# Substitutions in a minibinder against a PadR-type regulator

The target was a PadR C-terminal domain-containing transcription regulator from Gammaproteobacteria, possibly a single domain of the full protein.

Target sequence: MRWIVAEKKTYQVEQLGRIELASWMTQQSEPAQLRDDLMVRLRAEAQLGNNQILPELLRHLGLHQEKLKLYQTIYDKDFKDSDDLNNRVLYIHKMILELGITMETEWIKWLEQVIPQLKLFAQDNVSGE

Starting 72-residue minibinder: DDDSDENIKLLEKLLKAAEKAGSDKAVGFVLEMLKLAQDPTLGPFFTRQVVQSFMKRLESMSPKLSAEIRKV

Structure prediction before any mutation:
Amino acid sequence: MRWIVAEKKTYQVEQLGRIELASWMTQQSEPAQLRDDLMVRLRAEAQLGNNQILPELLRHLGLHQEKLKLYQTIYDKDFKDSDDLNNRVLYIHKMILELGITMETEWIKWLEQVIPQLKLFAQDNVSGE
Amino acid sequence: DDDSDENIKLLEKLLKAAEKAGSDKAVGFVLEMLKLAQDPTLGPFFTRQVVQSFMKRLESMSPKLSAEIRKV
């Protein structure tokens, strides 16, 4: 009697939770806002005429490389050779992770272009003027 | 990685708040969110902003739950 009541209570909680999640999903949201002030700091370096941003750019590069390594490991283990075209749940999981990998890859590419050039400007700035 | 652990710990505190408030709806909702927070494919996107959206919804469910959440 008591475990039957406990199982019924657990089932009711799970159903309430699923209903609430489904309701939460339908709420409108805004597109993601960039909250990283890195671009403002970089622009400020141009305005001030200094070369203080390089340590922060290098730190960001390392963080993105760590995230990409983690995400790529998950992708290679669980999704690389998967047949996701016949499995809706698998497809959704794979596409979400692929977007994350794409975003980290583009951050790394951008940083790898910018950092060497800013290092060259720092060398010239010290010698010139 | 550090953000994921912090988000899970916060959701666990919210679960305790929902239990204290006696809200089966809130308990069920937080349990579903814990499943999402532990999904490694969501790692790039399960941000603090998502958890804040959950907290806002939980607070709207009852004054008792809102009071418990403010202690978290």

The site was almost entirely helical. One part, from target Lys9 to Gln27, faced binder helices 2 and 3. The other, between target Leu70 and Met103, faced the loop joining those helices. All structures and binding outcomes here were computed, not measured. Each variant was built from the best design so far, called the baseline, and compared with it.

## 1. L42F/R57Y/M61N

Binder loop residue Leu42 rested on target Ile96. In helix 3, Arg57 formed a salt bridge with target Glu20 and hydrogen bonds to Ser23 and Gln27, while binder Met61 touched the same glutamate.

Predicted affinity for L42F/R57Y/M61N was about flat, and the baseline stayed. Phe42 still met target Ile96, Tyr57 hydrogen-bonded to target Glu20 and Ser23, and Asn61 had no lasting partner. Tyrosine may have partly replaced arginine's polar contacts.

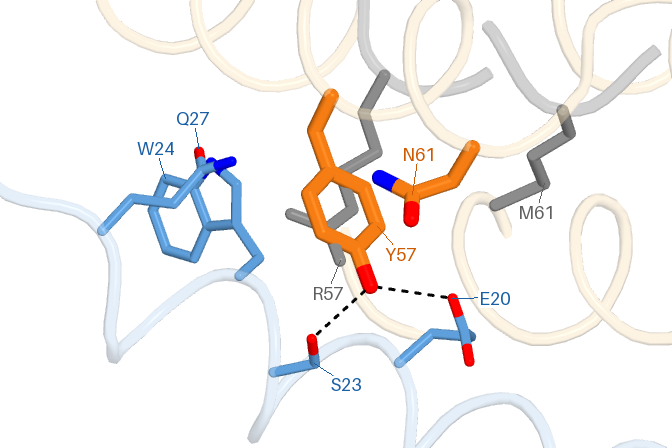
R57Y and M61N near target Glu20, Ser23, Trp24 and Gln27, with old side chains gray, new ones orange and target residues blue. In every panel, a dashed line is a polar contact in that particular model; the discussion ignores those that don't recur across predictions.

## 2. G43L/F54K

Gly43, in the binder loop, grazed target Tyr71, and Phe54 in helix 3 lay against target Trp24.

According to the prediction, G43L/F54K bound better, and it became the baseline. Leu43 lightly reached target Leu70, Tyr71 and Ile74, while Lys54 kept the tryptophan contact. Leucine may have begun to cover a hydrophobic patch, though neither substitution was tested alone.

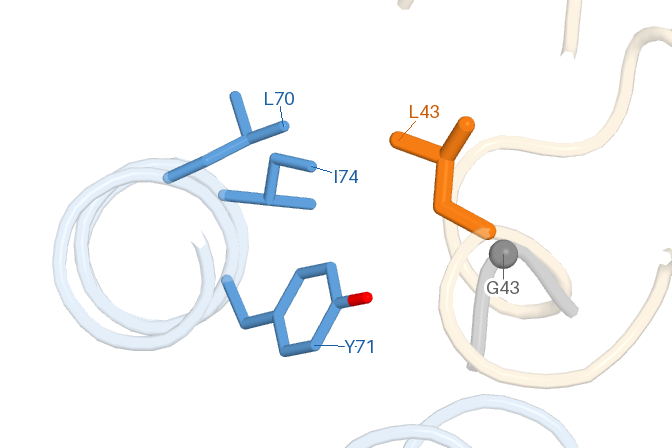
G43L beside target Leu70, Tyr71 and Ile74.

## 3. G28A/F29Y/L43M

In binder helix 2, Gly28 skimmed target Val13 and Gly17, and Phe29 contacted target Glu20 and Leu21. Loop residue Leu43 brushed the patch around target Tyr71.

With G28A/F29Y/L43M in place, modelled engagement was far worse, and the variant was dropped. It could not be placed reliably on the target, so contacts offered no explanation.

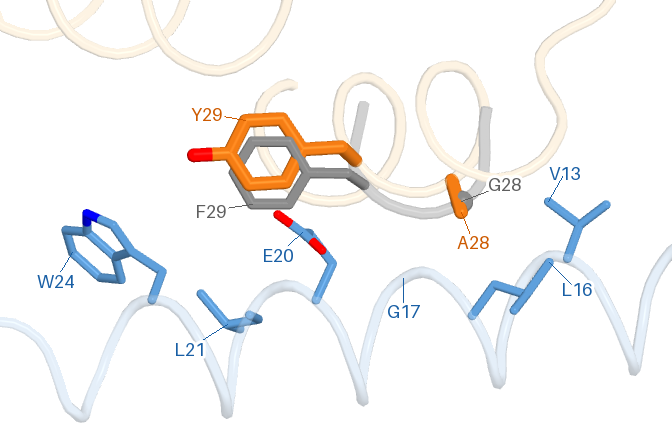
F29Y and G28A with target Val13, Gly17, Glu20, Leu21 and Trp24.

## 4. K25A/T41H/T47S

Lys25 in binder helix 2 lay against target Glu20. In the loop, Thr41 touched target Phe79 and His93, while Thr47 had no regular partner.

With K25A/T41H/T47S present, the binder's hold was predicted to tighten, and all three were carried forward. His41 hydrogen-bonded to target Asp78 and His93 and nestled against Phe79 and Leu97. Binder Ala25 made only glancing contact, and Ser47 none that persisted. Histidine's ability to both donate and accept hydrogen bonds offered a plausible reason, although its contribution was not isolated.

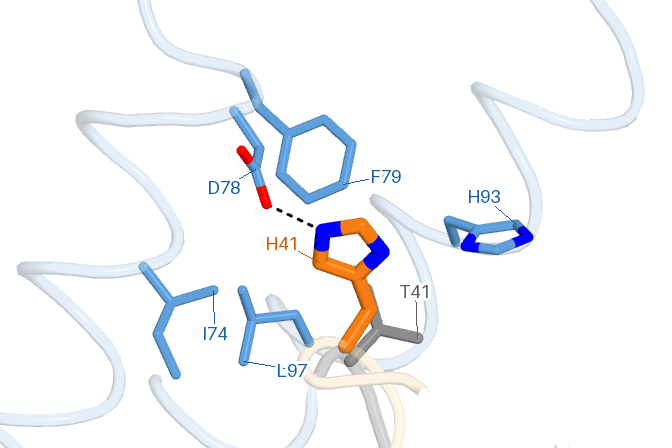
T41H among target Ile74, Asp78, Phe79, His93 and Leu97.

## 5. D24V/F29V

In binder helix 2, Asp24 formed a salt bridge with target Lys9 and touched Val13. Binder Phe29 lay across target Glu20 and Leu21.

The computed effect of D24V/F29V on binding was strongly negative, so neither was kept. Val24 met target Val13 and Leu16 without the salt bridge, and Val29 reached only target Glu20. Losing the charge pair, the ring or both probably mattered.

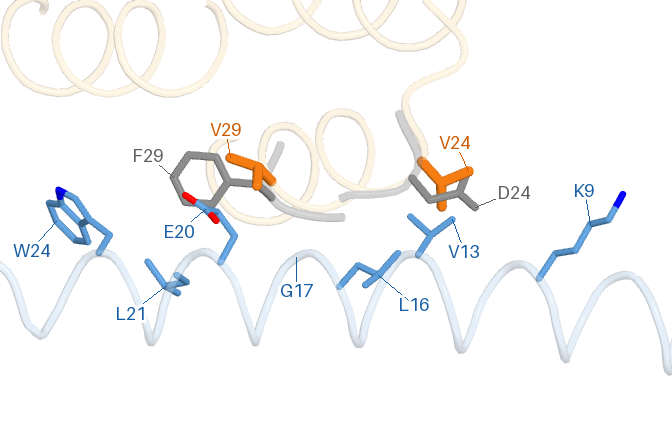
D24V and F29V with target Lys9, Val13, Leu16, Glu20 and Leu21.

## 6. D39Y

Asp39, at the start of the binder loop, hydrogen-bonded to target His93.

Predicted affinity for D39Y was sharply down, and the baseline stood. Tyr39 found no stable contact, and binder His41 lost its hydrogen bonds to target Asp78 and His93. The small aspartate may have helped position that histidine.

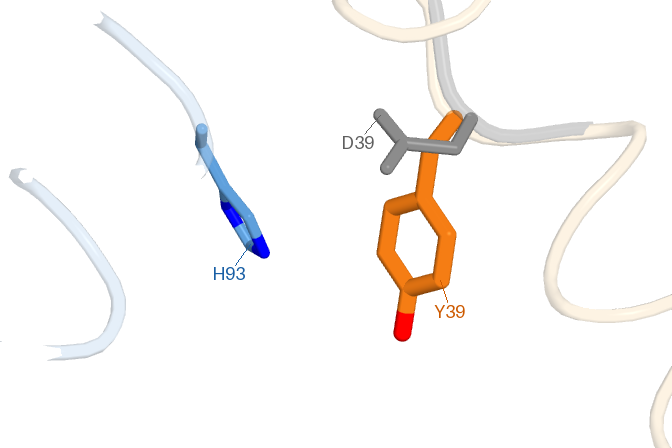
D39Y near target His93.

## 7. P44K

Binder loop residue Pro44 sat against target Tyr71, Leu97 and Gly100.

According to the prediction, P44K bound far worse than the baseline, and it was discarded. Lys44 made no lasting contact, and binder Pro40 and His41 also lost packing. Proline likely both shaped the loop and fitted a nonpolar surface ill-suited to a flexible, charged side chain.

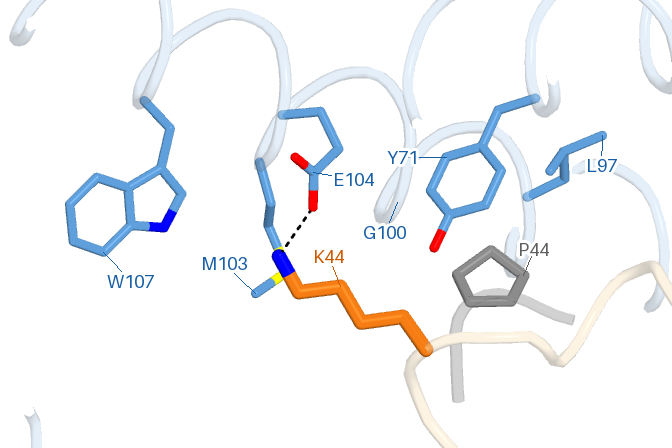
P44K with target Tyr71, Leu97, Gly100 and their neighbors.

## 8. Q38N

Gln38, at the end of binder helix 2, had no consistent contact with the target.

With Q38N in place, modelled engagement improved, and this variant became the baseline. Asn38 had no consistent contact either, so the contacts did not explain the gain.

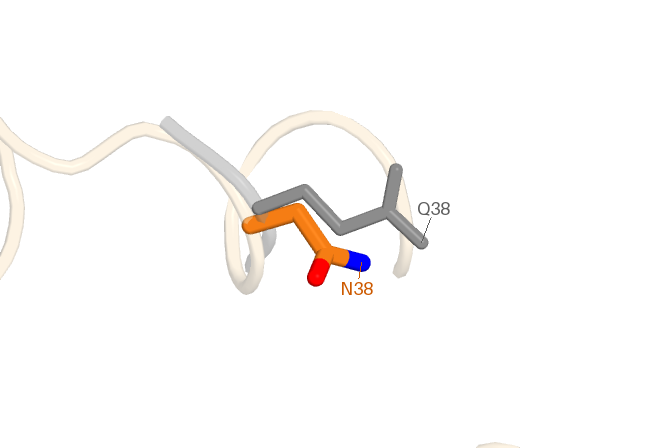
Q38N, with no target residue near enough to draw.

## 9. F29A

In this baseline, Phe29 of binder helix 2 spanned target Glu20, Leu21 and Trp24.

The binder's hold was predicted to loosen with F29A, which was not retained. Ala29 reached only target Glu20, and binder Glu32 and Met61 also lost packing. A new salt bridge from binder Lys54 to target Glu20 apparently could not make up for the missing ring.

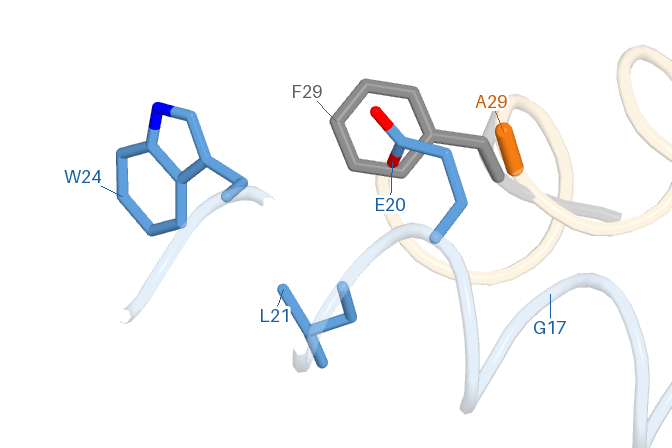
F29A facing target Gly17, Glu20, Leu21 and Trp24.

## 10. F29D

Binder Phe29, lying across target Glu20, Leu21 and Trp24, was next replaced with aspartate.

The computed effect of F29D was strongly negative, and phenylalanine stayed. Asp29 touched only target Glu20, placing two negative charges together. Repulsion on top of lost hydrophobic packing would explain a larger drop than with alanine.

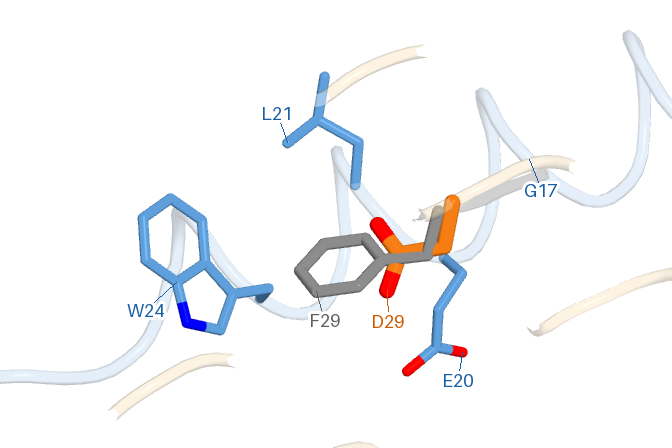
F29D facing target Gly17, Glu20, Leu21 and Trp24.

## 11. G28A/K35R/P40D

In binder helix 2, Gly28 skimmed target Val13 and Gly17, and Lys35 sat near the like-charged target Arg18. Loop residue Pro40 touched target Ile74.

Predicted affinity for G28A/K35R/P40D fell steeply, and the variant was dropped. Ala28 pressed against target Val13 and Leu16, Arg35 had no regular partner, and Asp40 still met target Ile74. Binder Asp24 lost its salt bridge, and Phe29 lost target Leu21. The added methyl group may have displaced helix 2, but the three effects were not separable.

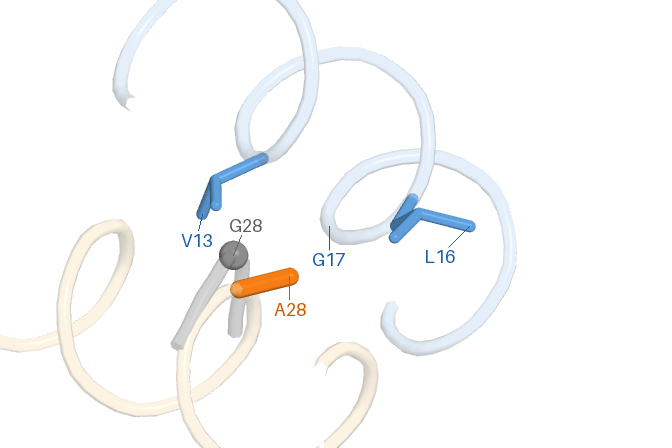
G28A beside target Val13, Leu16 and Gly17.

## 12. E32K/F45S/R57L

Glu32 in binder helix 2 touched target Gly17 and Leu21. Loop residue Phe45 covered target Ile96, Leu99, Gly100 and Met103, and Arg57 in helix 3 made polar contacts with target Glu20, Ser23 and Gln27.

According to the prediction, E32K/F45S/R57L bound far worse, leaving the baseline unchanged. No dependable bound arrangement emerged, perhaps because both parts of the interface were disturbed at once.

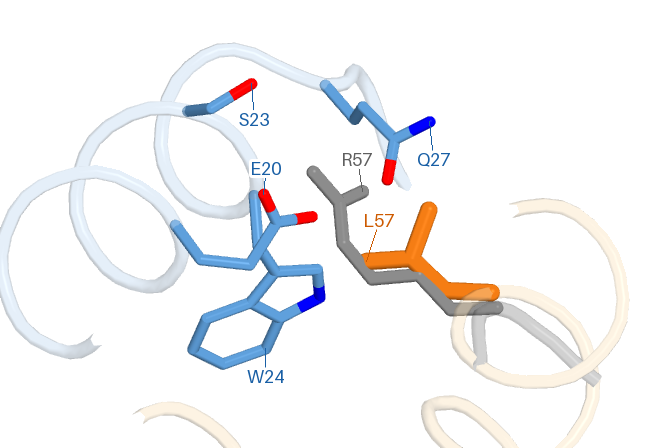
R57L, with the variant overlaid on the baseline's pose, near target Glu20, Ser23, Trp24 and Gln27.

## 13. L31F

Leu31 in binder helix 2 made only slight contact with target Val13.

With L31F in place, modelled engagement was far worse, and leucine stayed. Phe31 reached target Glu14, but binder Asp24 lost its salt bridge, and binder Val27 and Pro40 lost packing. The binder's own Lys9 also came near the like-charged target Arg35. The larger ring probably shifted how the binder sat.

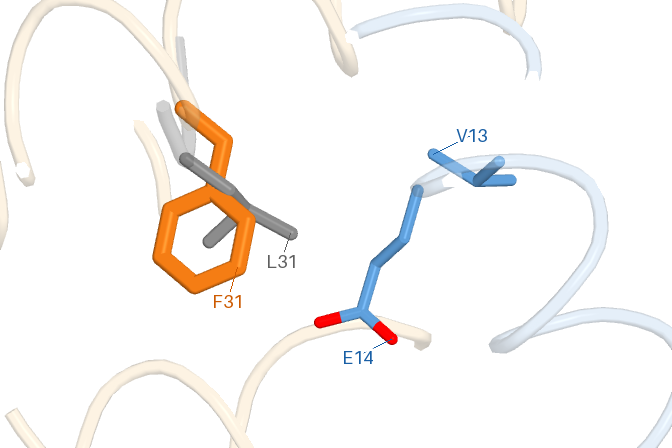
L31F beside target Val13 and Glu14.

## 14. F29W/D39F

Phe29 in binder helix 2 covered target Glu20, Leu21 and Trp24, while loop residue Asp39 now only grazed target His93.

The hold was predicted to loosen greatly with F29W/D39F, and neither was kept. Trp29 retained the same partners. Phe39 leaned on target His93, which lost its hydrogen bond to binder His41. The resemblance to D39Y pointed toward position 39, without clearing the tryptophan.

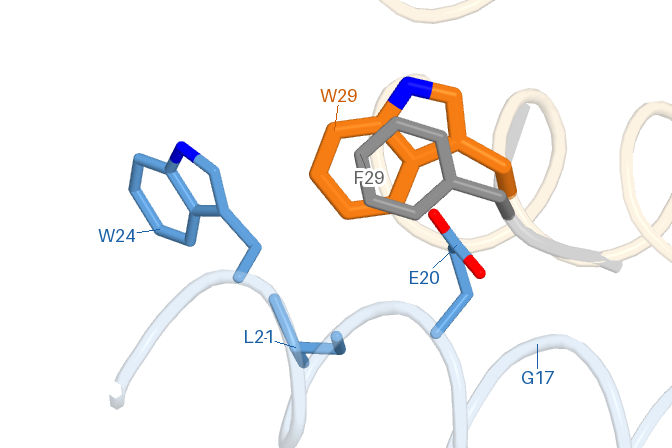
F29W facing target Gly17, Glu20, Leu21 and Trp24.

## 15. A25D/L43I

Ala25 in binder helix 2 brushed target Leu16, Gly17 and Glu20. Loop residue Leu43 rested on target Leu70 and Tyr71.

The computed effect of A25D/L43I was negative, and the baseline stood. Asp25 brought negative charge near target Glu20, and Ile43 kept only target Tyr71. Either repulsion or reduced packing could have been responsible.

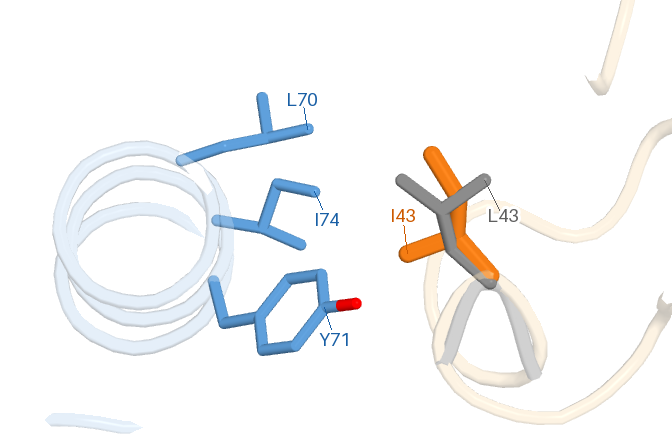
L43I beside target Leu70, Tyr71 and Ile74.

## 16. G28V/D39Y

Gly28 in binder helix 2 lightly met target Val13 and Gly17, as loop residue Asp39 did target His93.

Predicted affinity for G28V/D39Y was far down, and the variant was discarded. No reliable pose was available to inspect. D39Y had already been damaging alone, so any crowding by valine remained conjecture.

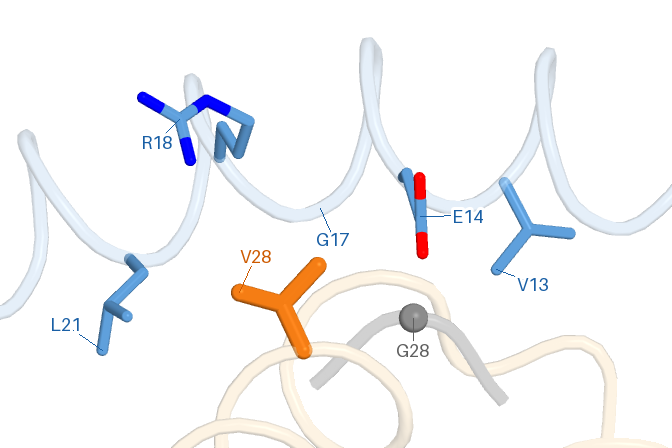
G28V with target Val13, Glu14, Gly17, Arg18 and Leu21.

## 17. F45Y

Binder loop residue Phe45 lay on target Ile96, Leu99, Gly100 and Met103.

According to the prediction, F45Y bound far worse, and it was not adopted. Tyr45 hydrogen-bonded to the backbone of target Ile96 and Gly100 but kept its packing only with Ile96. Accommodating the hydroxyl likely pulled the ring off its hydrophobic seat.

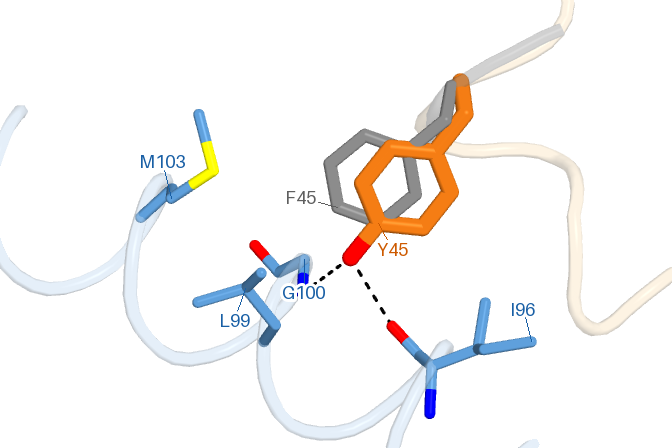
F45Y against target Ile96, Leu99, Gly100 and Met103.

## The best design and what the target favored

Variant 8 was best overall, carrying K25A/Q38N/T41H/G43L/T47S/F54K. It was predicted to bind far better than the start, with a confidently modelled interface.

Final sequence: DDDSDENIKLLEKLLKAAEKAGSDAAVGFVLEMLKLANDPHLLPFFSRQVVQSKMKRLESMSPKLSAEIRKV

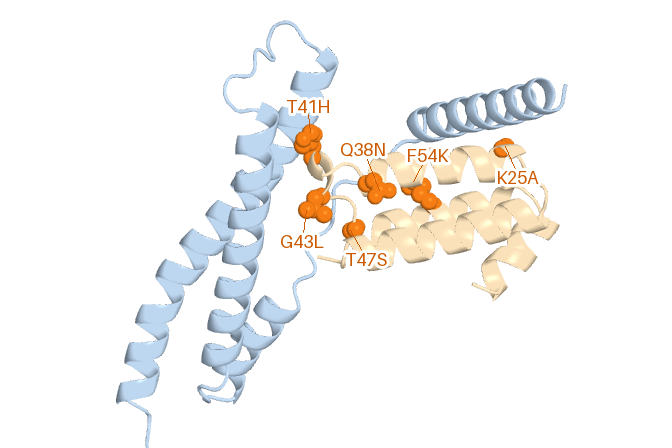
The final complex, with the target pale blue, the binder pale orange and side chains that differ from the start as orange spheres.

In the binder loop, the predictions favored Pro44 and Phe45 against the nonpolar surface around target Gly100, and a small, polar Asp39 near target His93. Histidine at 41, bonding to target Asp78 and His93, and leucine at 43, covering target Leu70 and Tyr71, each arrived with other substitutions in an improved variant.

Along binder helix 2, they favored phenylalanine at 29 over target Leu21 and Trp24, leucine over phenylalanine at 31 and, for unclear reasons, asparagine at 38. Less direct evidence supported glycine at 28 and an aspartate at 24 paired with target Lys9. In helix 3, Arg57 supplied polar contacts to target Glu20, Ser23 and Gln27, though tyrosine was tolerated in one combination.

The predictions argued against acidic side chains facing target Glu20, at binder position 29 and possibly 25. They also disfavored aromatic rings at 39, lysine at 44 and even an added hydroxyl at 45, where hydrophobic fit appeared to matter more than new hydrogen bonds.